Mutating a minibinder against the Smg homolog

The target was the protein Smg homolog from Nitrosococcus oceani.

Target sequence: MKENVLDVLMYLFQNYMDSEVESQPTKESLEVELTEAGFHHAEIGKAFDWLEGLALLQQSEPRRFPVTNSSIRIFTLHEKEKLDTECRGFLLFLEQVGVLDSMTRELIIDRVMALEAEDFDLEHLKWVILMVLSHQPGQEAAYAWMEDLVFDEVSDLLH

Starting minibinder: PRRLGSMTEEEKREALEELQEEFREEVEEVEEKYAGGDADPRERRRAMRRVRFFYFADMLQILVQ

Backbone model:
Amino acid sequence: MKENVLDVLMYLFQNYMDSEVESQPTKESLEVELTEAGFHHAEIGKAFDWLEGLALLQQSEPRRFPVTNSSIRIFTLHEKEKLDTECRGFLLFLEQVGVLDSMTRELIIDRVMALEAEDFDLEHLKWVILMVLSHQPGQEAAYAWMEDLVFDEVSDLLH
Amino acid sequence: PRRLGSMTEEEKREALEELQEEFREEVEEVEEKYAGGDADPRERRRAMRRVRFFYFADMLQILVQ
Repeated sequence: MKENVLDVLMYLFQNYMDSEVESQPTKESLEVELTEAGFHHAEIGKAFDWLEGLALLQQSEPRRFPVTNSSIRIFTLHEKEKLDTECRGFLLFLEQVGVLDSMTRELIIDRVMALEAEDFDLEHLKWVILMVLSHQPGQEAAYAWMEDLVFDEVSDLLH
Repeated sequence: PRRLGSMTEEEKREALEELQEEFREEVEEVEEKYAGGDADPRERRRAMRRVRFFYFADMLQILVQ
């Protein structure tokens, strides 16, 4: 099993999206379930830390992310090491067509850089985008656009 | 307490109760919208998946604070 924060998150969401049961778990009960599924405690803790970071950033005033006047986002060397050409092109495309604004783009990049995932690829990026959009009010159209890219292929495989 | 730090356990409980009520209402809306015999099953599945995804995402956001 890969030690990957995103794998923990995908496991949790898939369990709840496939369930007809209305439940109110606690953080502790989710941690137990994840441990029984075979995730290491360190991975589980990092996944919840990542979610907490997302929640705090989305509650903060938008001016916490510096906004440049550049019309083209310039990626740092460190960002290019994780976001390959395909990922960077996808982000720029989504912004060009209006799915993402610059603030949401920067939040997505911040959350990507907070992951310790090996072999980060476009499918991982789509999941991060989906999770960021689900936590932003008024982004339902952008979420619906991304949902088809993430779930329709995966739902055929997962049953 | 400021929203930037943490929520009290009472604040979490109240937020989760409100979220669950909203979830029930959204589920009922999907079921009513797609109750007809000619409703598209793919659109019904997508609508329900969206409702469940947002419910769980919002619940996690409350639980980690």

All structures and outcomes below were computed with a structural model, so they are plausible predictions that no measurement has checked.

1. The first mutant carried F53V in binder helix 2, where the phenylalanine lay among target F13, M17, L130, S134, Y143 and F151. Computed binding stayed about the same, and the starting design remained the parent. Valine reached only M17 and Y143 of that group. A small nonpolar side chain apparently sufficed, although the contacts did not explain why losing so much cost so little.

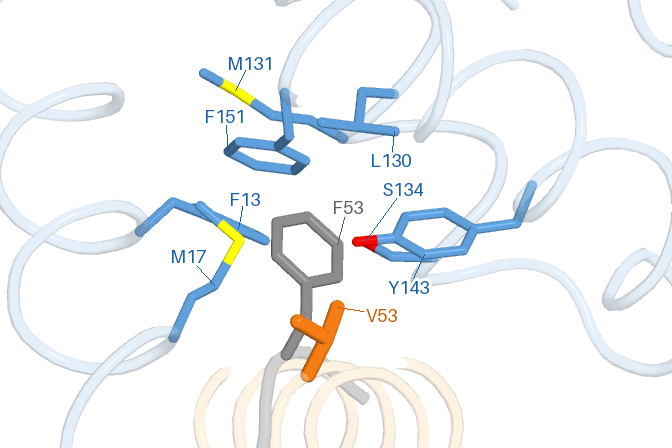
Binder F53V, with the old side chain gray, the new one orange, and target residues including F13, M17 and Y143 blue. Each close-up shows one of several predicted models, with close polar atoms joined by dashes; only those that persist from model to model count as bonds in the text.

2. E17Q replaced a glutamate in binder helix 1 that only grazed target Q24. Computed binding went up slightly, and this mutant became the parent. Glutamine made the same marginal contact. Any benefit may therefore have come from removing a negative charge near an acidic target.

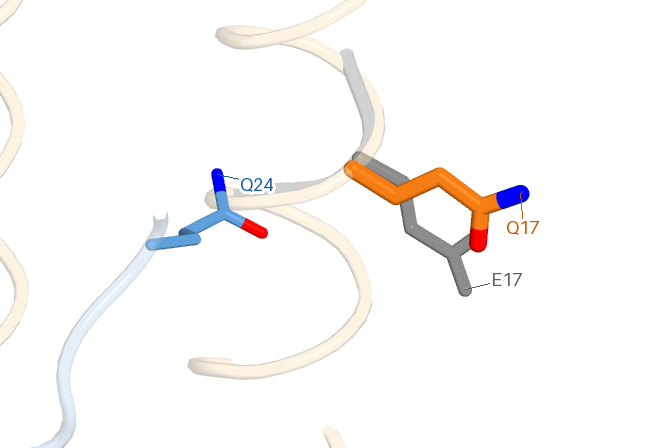
Binder E17Q beside target Q24.

3. Q20H and F23L were made together in helix 1, where binder Q20 had rested against target Q24 and binder F23 against target E22. The pair was computed to be neutral and was not kept. Both new side chains touched target V21 instead, and binder R24 lost its salt bridge to target E22. This target loop seemed to accept alternative arrangements.

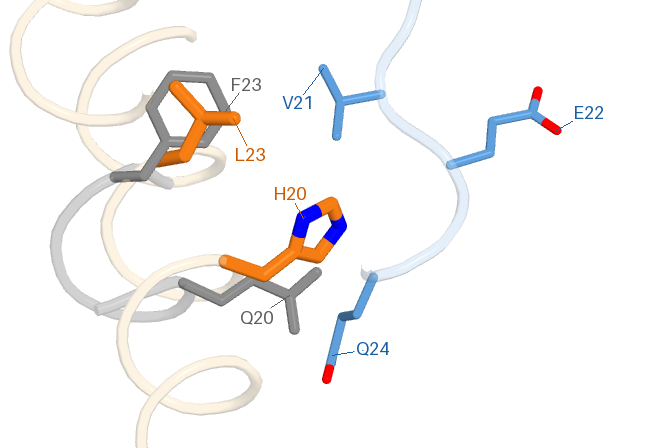
Binder Q20H and F23L with target V21, E22 and Q24.

4. L4Y altered the binder's N-terminal loop, at a leucine that just brushed target L56. Predicted binding hardly moved, so the parent stayed. Tyrosine found no lasting partner on the target, which probably left its larger ring with nothing to contribute.

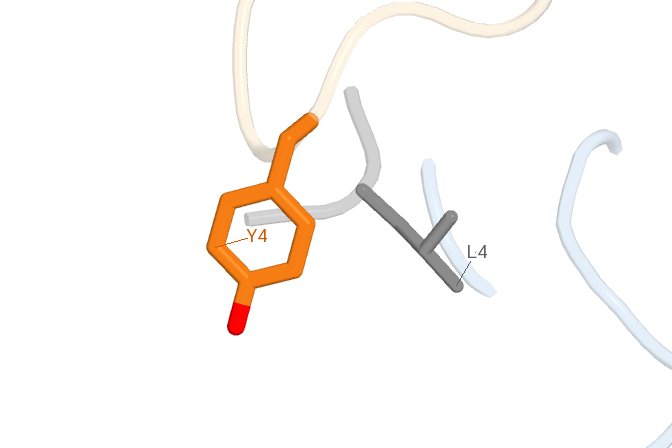
Binder L4Y, with the old binder laid onto the new pose and no target residue near enough to draw.

5. R42V removed a helix 2 arginine that had no stable contact with the target. Computed binding was essentially unchanged, and the mutation was dropped. Valine also stayed clear of the target. Contacts shifted elsewhere, but this binder position itself appeared peripheral.

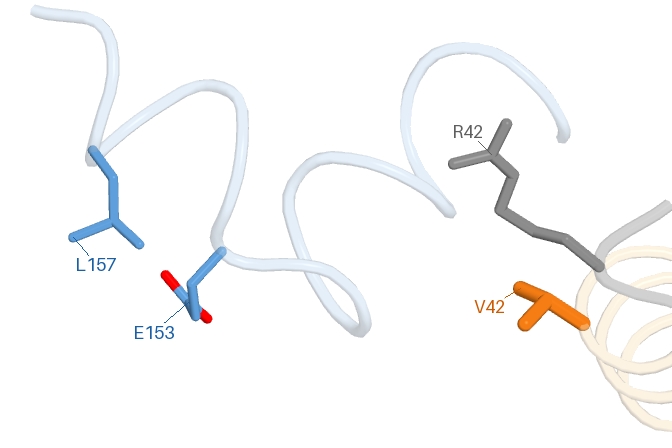
Binder R42V with target E153 and L157.

6. F53N returned to the helix 2 phenylalanine, which in this parent touched target F13, M17, W127, L130, S134, Y143 and F151. The mutation was predicted to weaken binding and was rejected. Asparagine retained target M17 and Y143 and formed a hydrogen bond to the latter. Valine had given up similar contacts without penalty, so polarity was a likelier cause than size alone: an amide is costly to strip of water in a largely hydrophobic pocket.

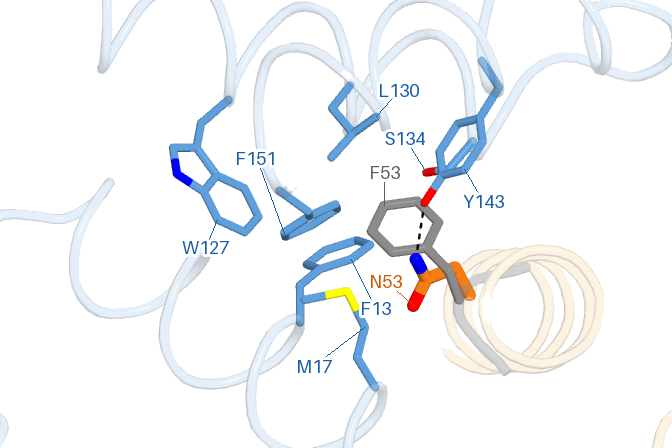
Binder F53N among target residues including F13, M17, W127 and Y143.

7. In helix 2, M59Y exchanged a methionine lying against target P25 for tyrosine. The prediction showed no real change in binding, and methionine was retained. Tyrosine touched target Q24 and P25 and hydrogen-bonded to the P25 backbone. Losses elsewhere, including the contact between binder L63 and target T26, may have offset these gains.

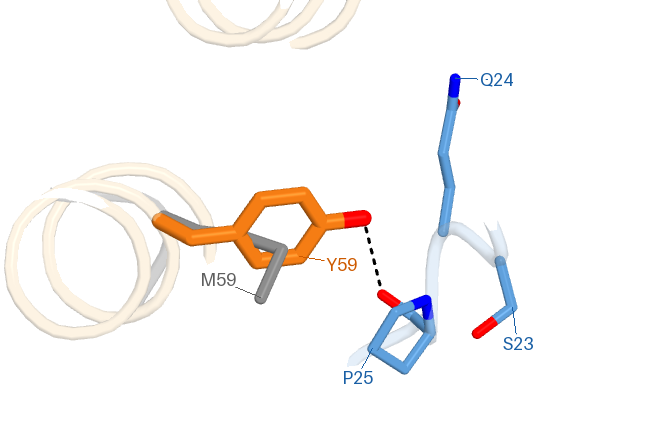
Binder M59Y near target S23, Q24 and P25.

8. R50N shortened a helix 2 side chain that leaned on target Y143 and E147 and formed a salt bridge with the latter. Computed binding held level, and the parent was kept. Asparagine scarcely reached either residue. That bridge therefore looked dispensable, perhaps because an exposed ion pair gains little over its interactions with water.

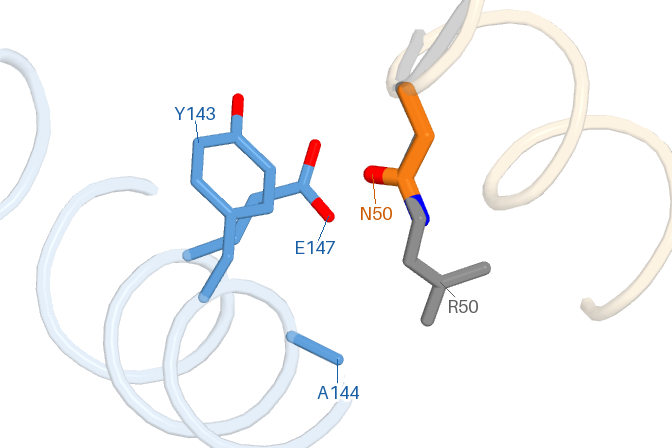
Binder R50N with target Y143, A144 and E147.

9. The next mutant combined Q20H with R24K in helix 1. Binder Q20 had touched target Q24, while binder R24 had paired with target E22. Together the mutations made little difference to predicted binding, and neither was carried forward. Histidine met target V21 and hydrogen-bonded to its backbone, whereas lysine held no consistent contact. Either gain and loss cancelled, or neither mattered much.

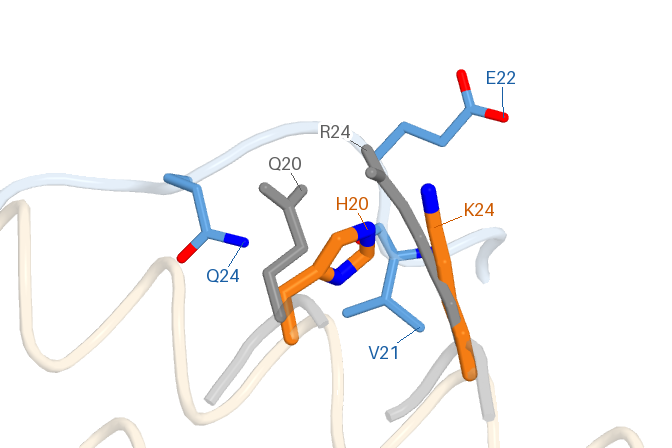
Binder Q20H and R24K with target V21, E22 and Q24.

10. R46F put an aromatic ring in place of the helix 2 arginine that formed a salt bridge with target D148. Computed binding went down, so arginine stayed. Phenylalanine lay against target E153 and L157 instead, and nearby binder R49 lost its packing with target M17 and E147. Nonpolar contact was probably a poor substitute for complementary charge along this acidic stretch.

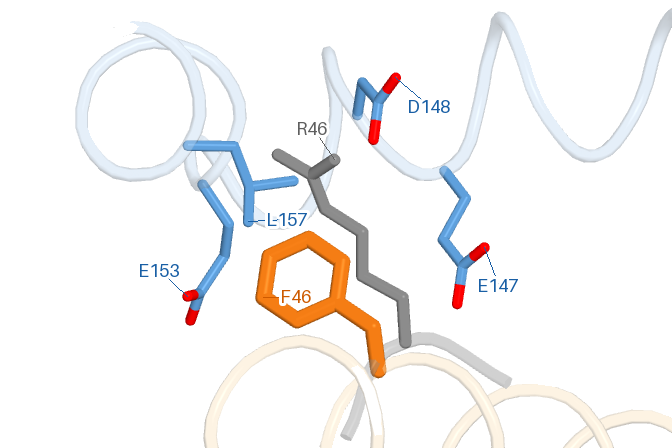
Binder R46F with target E147, D148, E153 and L157.

11. F54Y and F56T changed two helix 2 phenylalanines at once. Binder F54 had contacted target S134 and Y143, and binder F56 had sat against target L12, F13 and Y16. The combination was computed to be favorable and became the parent. Tyrosine kept the same partners, while threonine touched only target F13. Binder F53 now also reached target M131, and binder M59 reached target Y16. A smaller residue at position 56 may have let the helix settle differently, but this mutant alone could not divide the credit between the mutations.

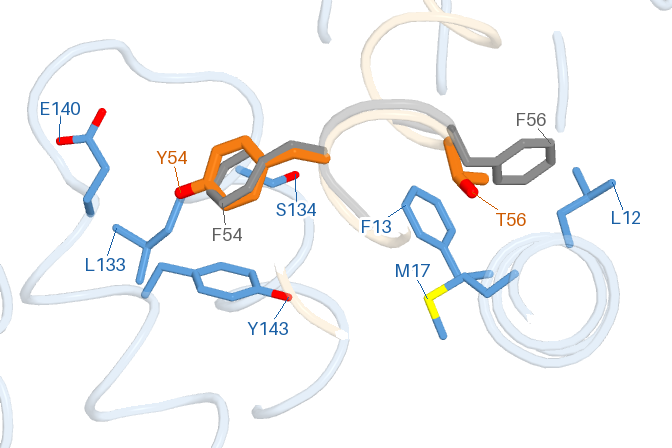
Binder F54Y and F56T with target residues including L12, F13, S134 and Y143.

12. Q17R revisited the helix 1 position where glutamine made glancing contact with target Q24. It was predicted to strengthen binding, and the mutant took over as parent. Arginine had no persistent target partner, so direct contacts did not explain the gain. The progression from glutamate through glutamine to arginine was, however, consistent with longer-range attraction to a negatively charged target.

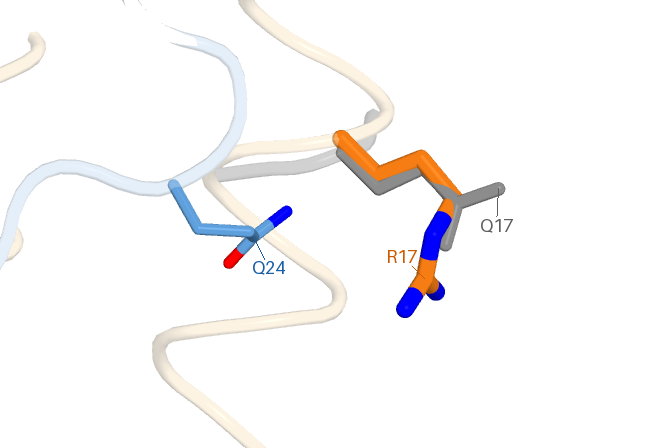
Binder Q17R with target Q24.

13. L4T in the N-terminal loop was paired with R46N in helix 2. In this parent, binder L4 touched target Q59, and binder R46 formed salt bridges with target D148 and D152. Computed binding fell, and both mutations were discarded. Threonine had no regular contact, and asparagine offered only a hydrogen bond to target D152. The lost charge was a plausible cause, in line with R46F, although a contribution from L4T could not be excluded.

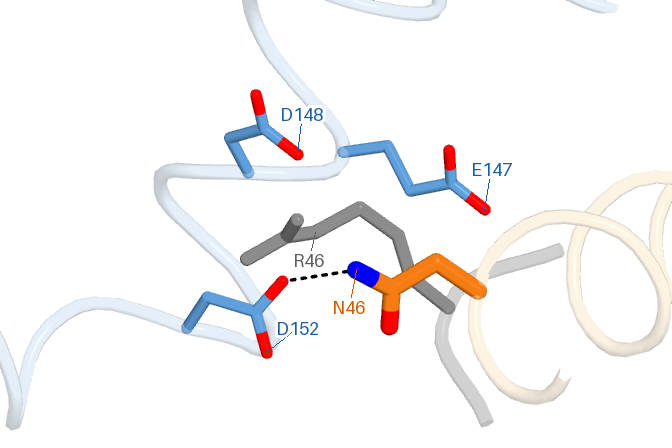
Binder R46N with target E147, D148 and D152.

14. Near the end of helix 2, Q61M replaced a glutamine that rested against target A55 and H135. The exchange was computed to be unfavorable and was not adopted. Methionine preserved those contacts and added target L51 and L54, while binder R50 lost its bridge to target E147. Since R50N had been tolerated, the contacts gave no clear explanation. A polar amide may simply have suited the neighborhood of target H135 better.

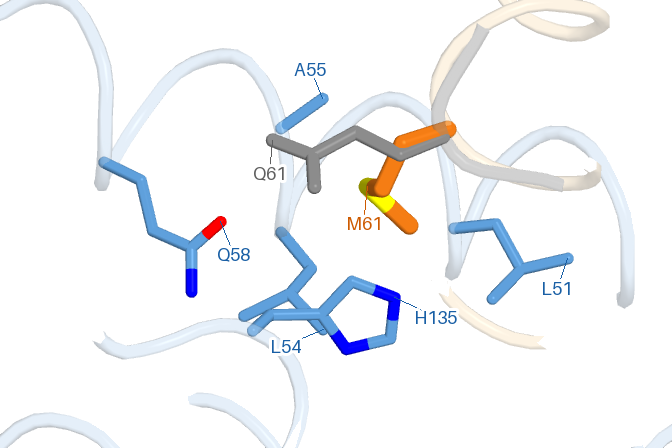
Binder Q61M with target L51, L54, A55, Q58 and H135.

15. T56L enlarged the helix 2 threonine that touched target F13. Computed binding dropped sharply, and threonine remained. Leucine contacted target L12, F13 and Y16, just as the original phenylalanine had, but binder A57 and L60 both lost contact with target F13. Leucine's bulk and shape may have kept its neighbors from seating properly. Size alone was probably not the whole story, because those neighbors had reached target F13 in the starting design.

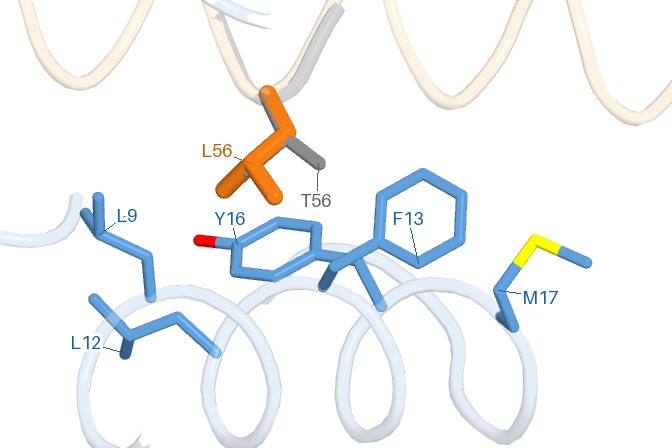
Binder T56L with target L9, L12, F13, Y16 and M17.

16. Y54F restored the original helix 2 residue, removing the hydroxyl from a ring that lay against target S134 and Y143. This reversal was predicted to weaken binding, so tyrosine was kept. Phenylalanine had the same partners. The comparison isolated a benefit of tyrosine in this parent, possibly because its hydroxyl suited the partly polar surroundings, though no specific hydrogen bond accounted for it.

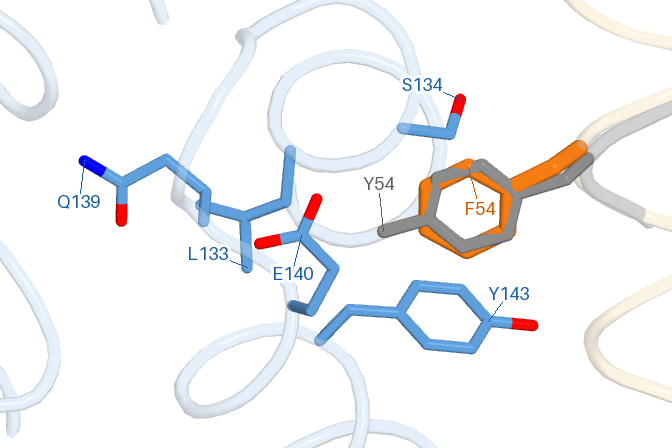
Binder Y54F with target L133, S134, Q139, E140 and Y143.

17. R49F replaced a helix 2 arginine that bridged to target E147 and D152 and lay alongside target F151. Predicted binding went down, and the parent stood. Phenylalanine touched target M17, E147, F151, V154, S155 and L158, but the salt bridges vanished, and binder F53 lost target W127 and F151. As at binder position 46, added packing apparently failed to repay the loss of charge pairing.

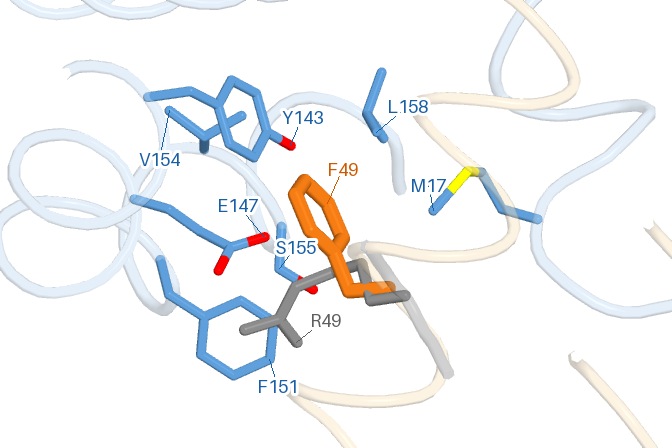
Binder R49F with target residues including M17, E147, F151 and V154.

18. F53H placed histidine at the helix 2 site surrounded by target F13, W127, L130, M131, S134, Y143 and F151. Computed binding was about level with that of the parent, which was retained. Histidine stayed against target F13, L130 and Y143 and formed hydrogen bonds to target S134 and Y143. Its ring may have preserved enough packing, and satisfied its polar atoms well enough, to avoid the penalty seen with asparagine.

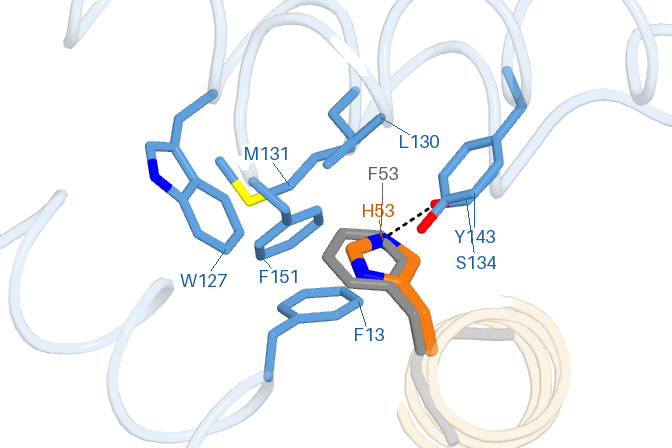
Binder F53H among target residues including F13, L130, S134 and Y143.

The best design overall was mutant 12, which differed from the start by E17R, F54Y and F56T. Its computed binding was far better than that of the starting design, and its interface was predicted with moderate confidence.

Final sequence: PRRLGSMTEEEKREALRELQEEFREEVEEVEEKYAGGDADPRERRRAMRRVRFYYTADMLQILVQ

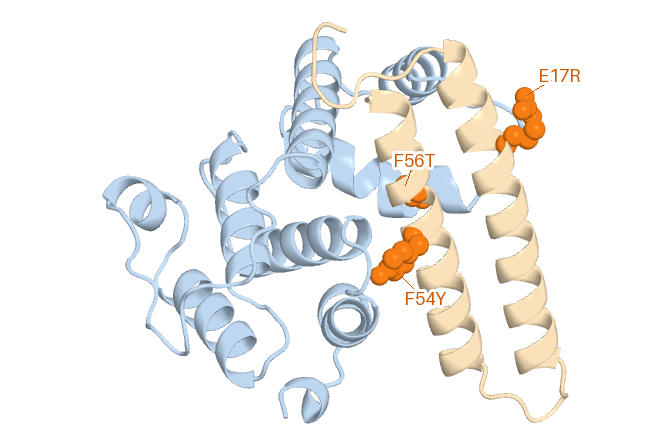
The whole final complex, with the target pale blue, the binder pale orange and the side chains that differ from the start as orange spheres.

The predictions favored an interface carried mainly by binder helix 2, with F53, T56, A57 and L60 gathered around target F13. Binder position 56 did best with the small threonine, and leucine there was the clearest thing to avoid. Position 54 preferred tyrosine to phenylalanine beside target S134 and Y143. Binder position 53 accepted phenylalanine, valine or histidine, but not the small, polar asparagine, while position 61 preferred glutamine to methionine. Binder A57, L60, L63 and V64 supplied nonpolar contacts but were never varied.

The predictions also favored positive charge in particular places: arginine at binder positions 46 and 49, facing target E147, D148 and D152, and arginine at binder position 17 despite its lack of a direct partner. The mutants at binder positions 20, 23, 24, 42, 50 and 59 made little difference. Enlarging a side chain's nonpolar footprint was a poor guide, since R49F, T56L and Q61M each touched more of the target and each lowered computed binding.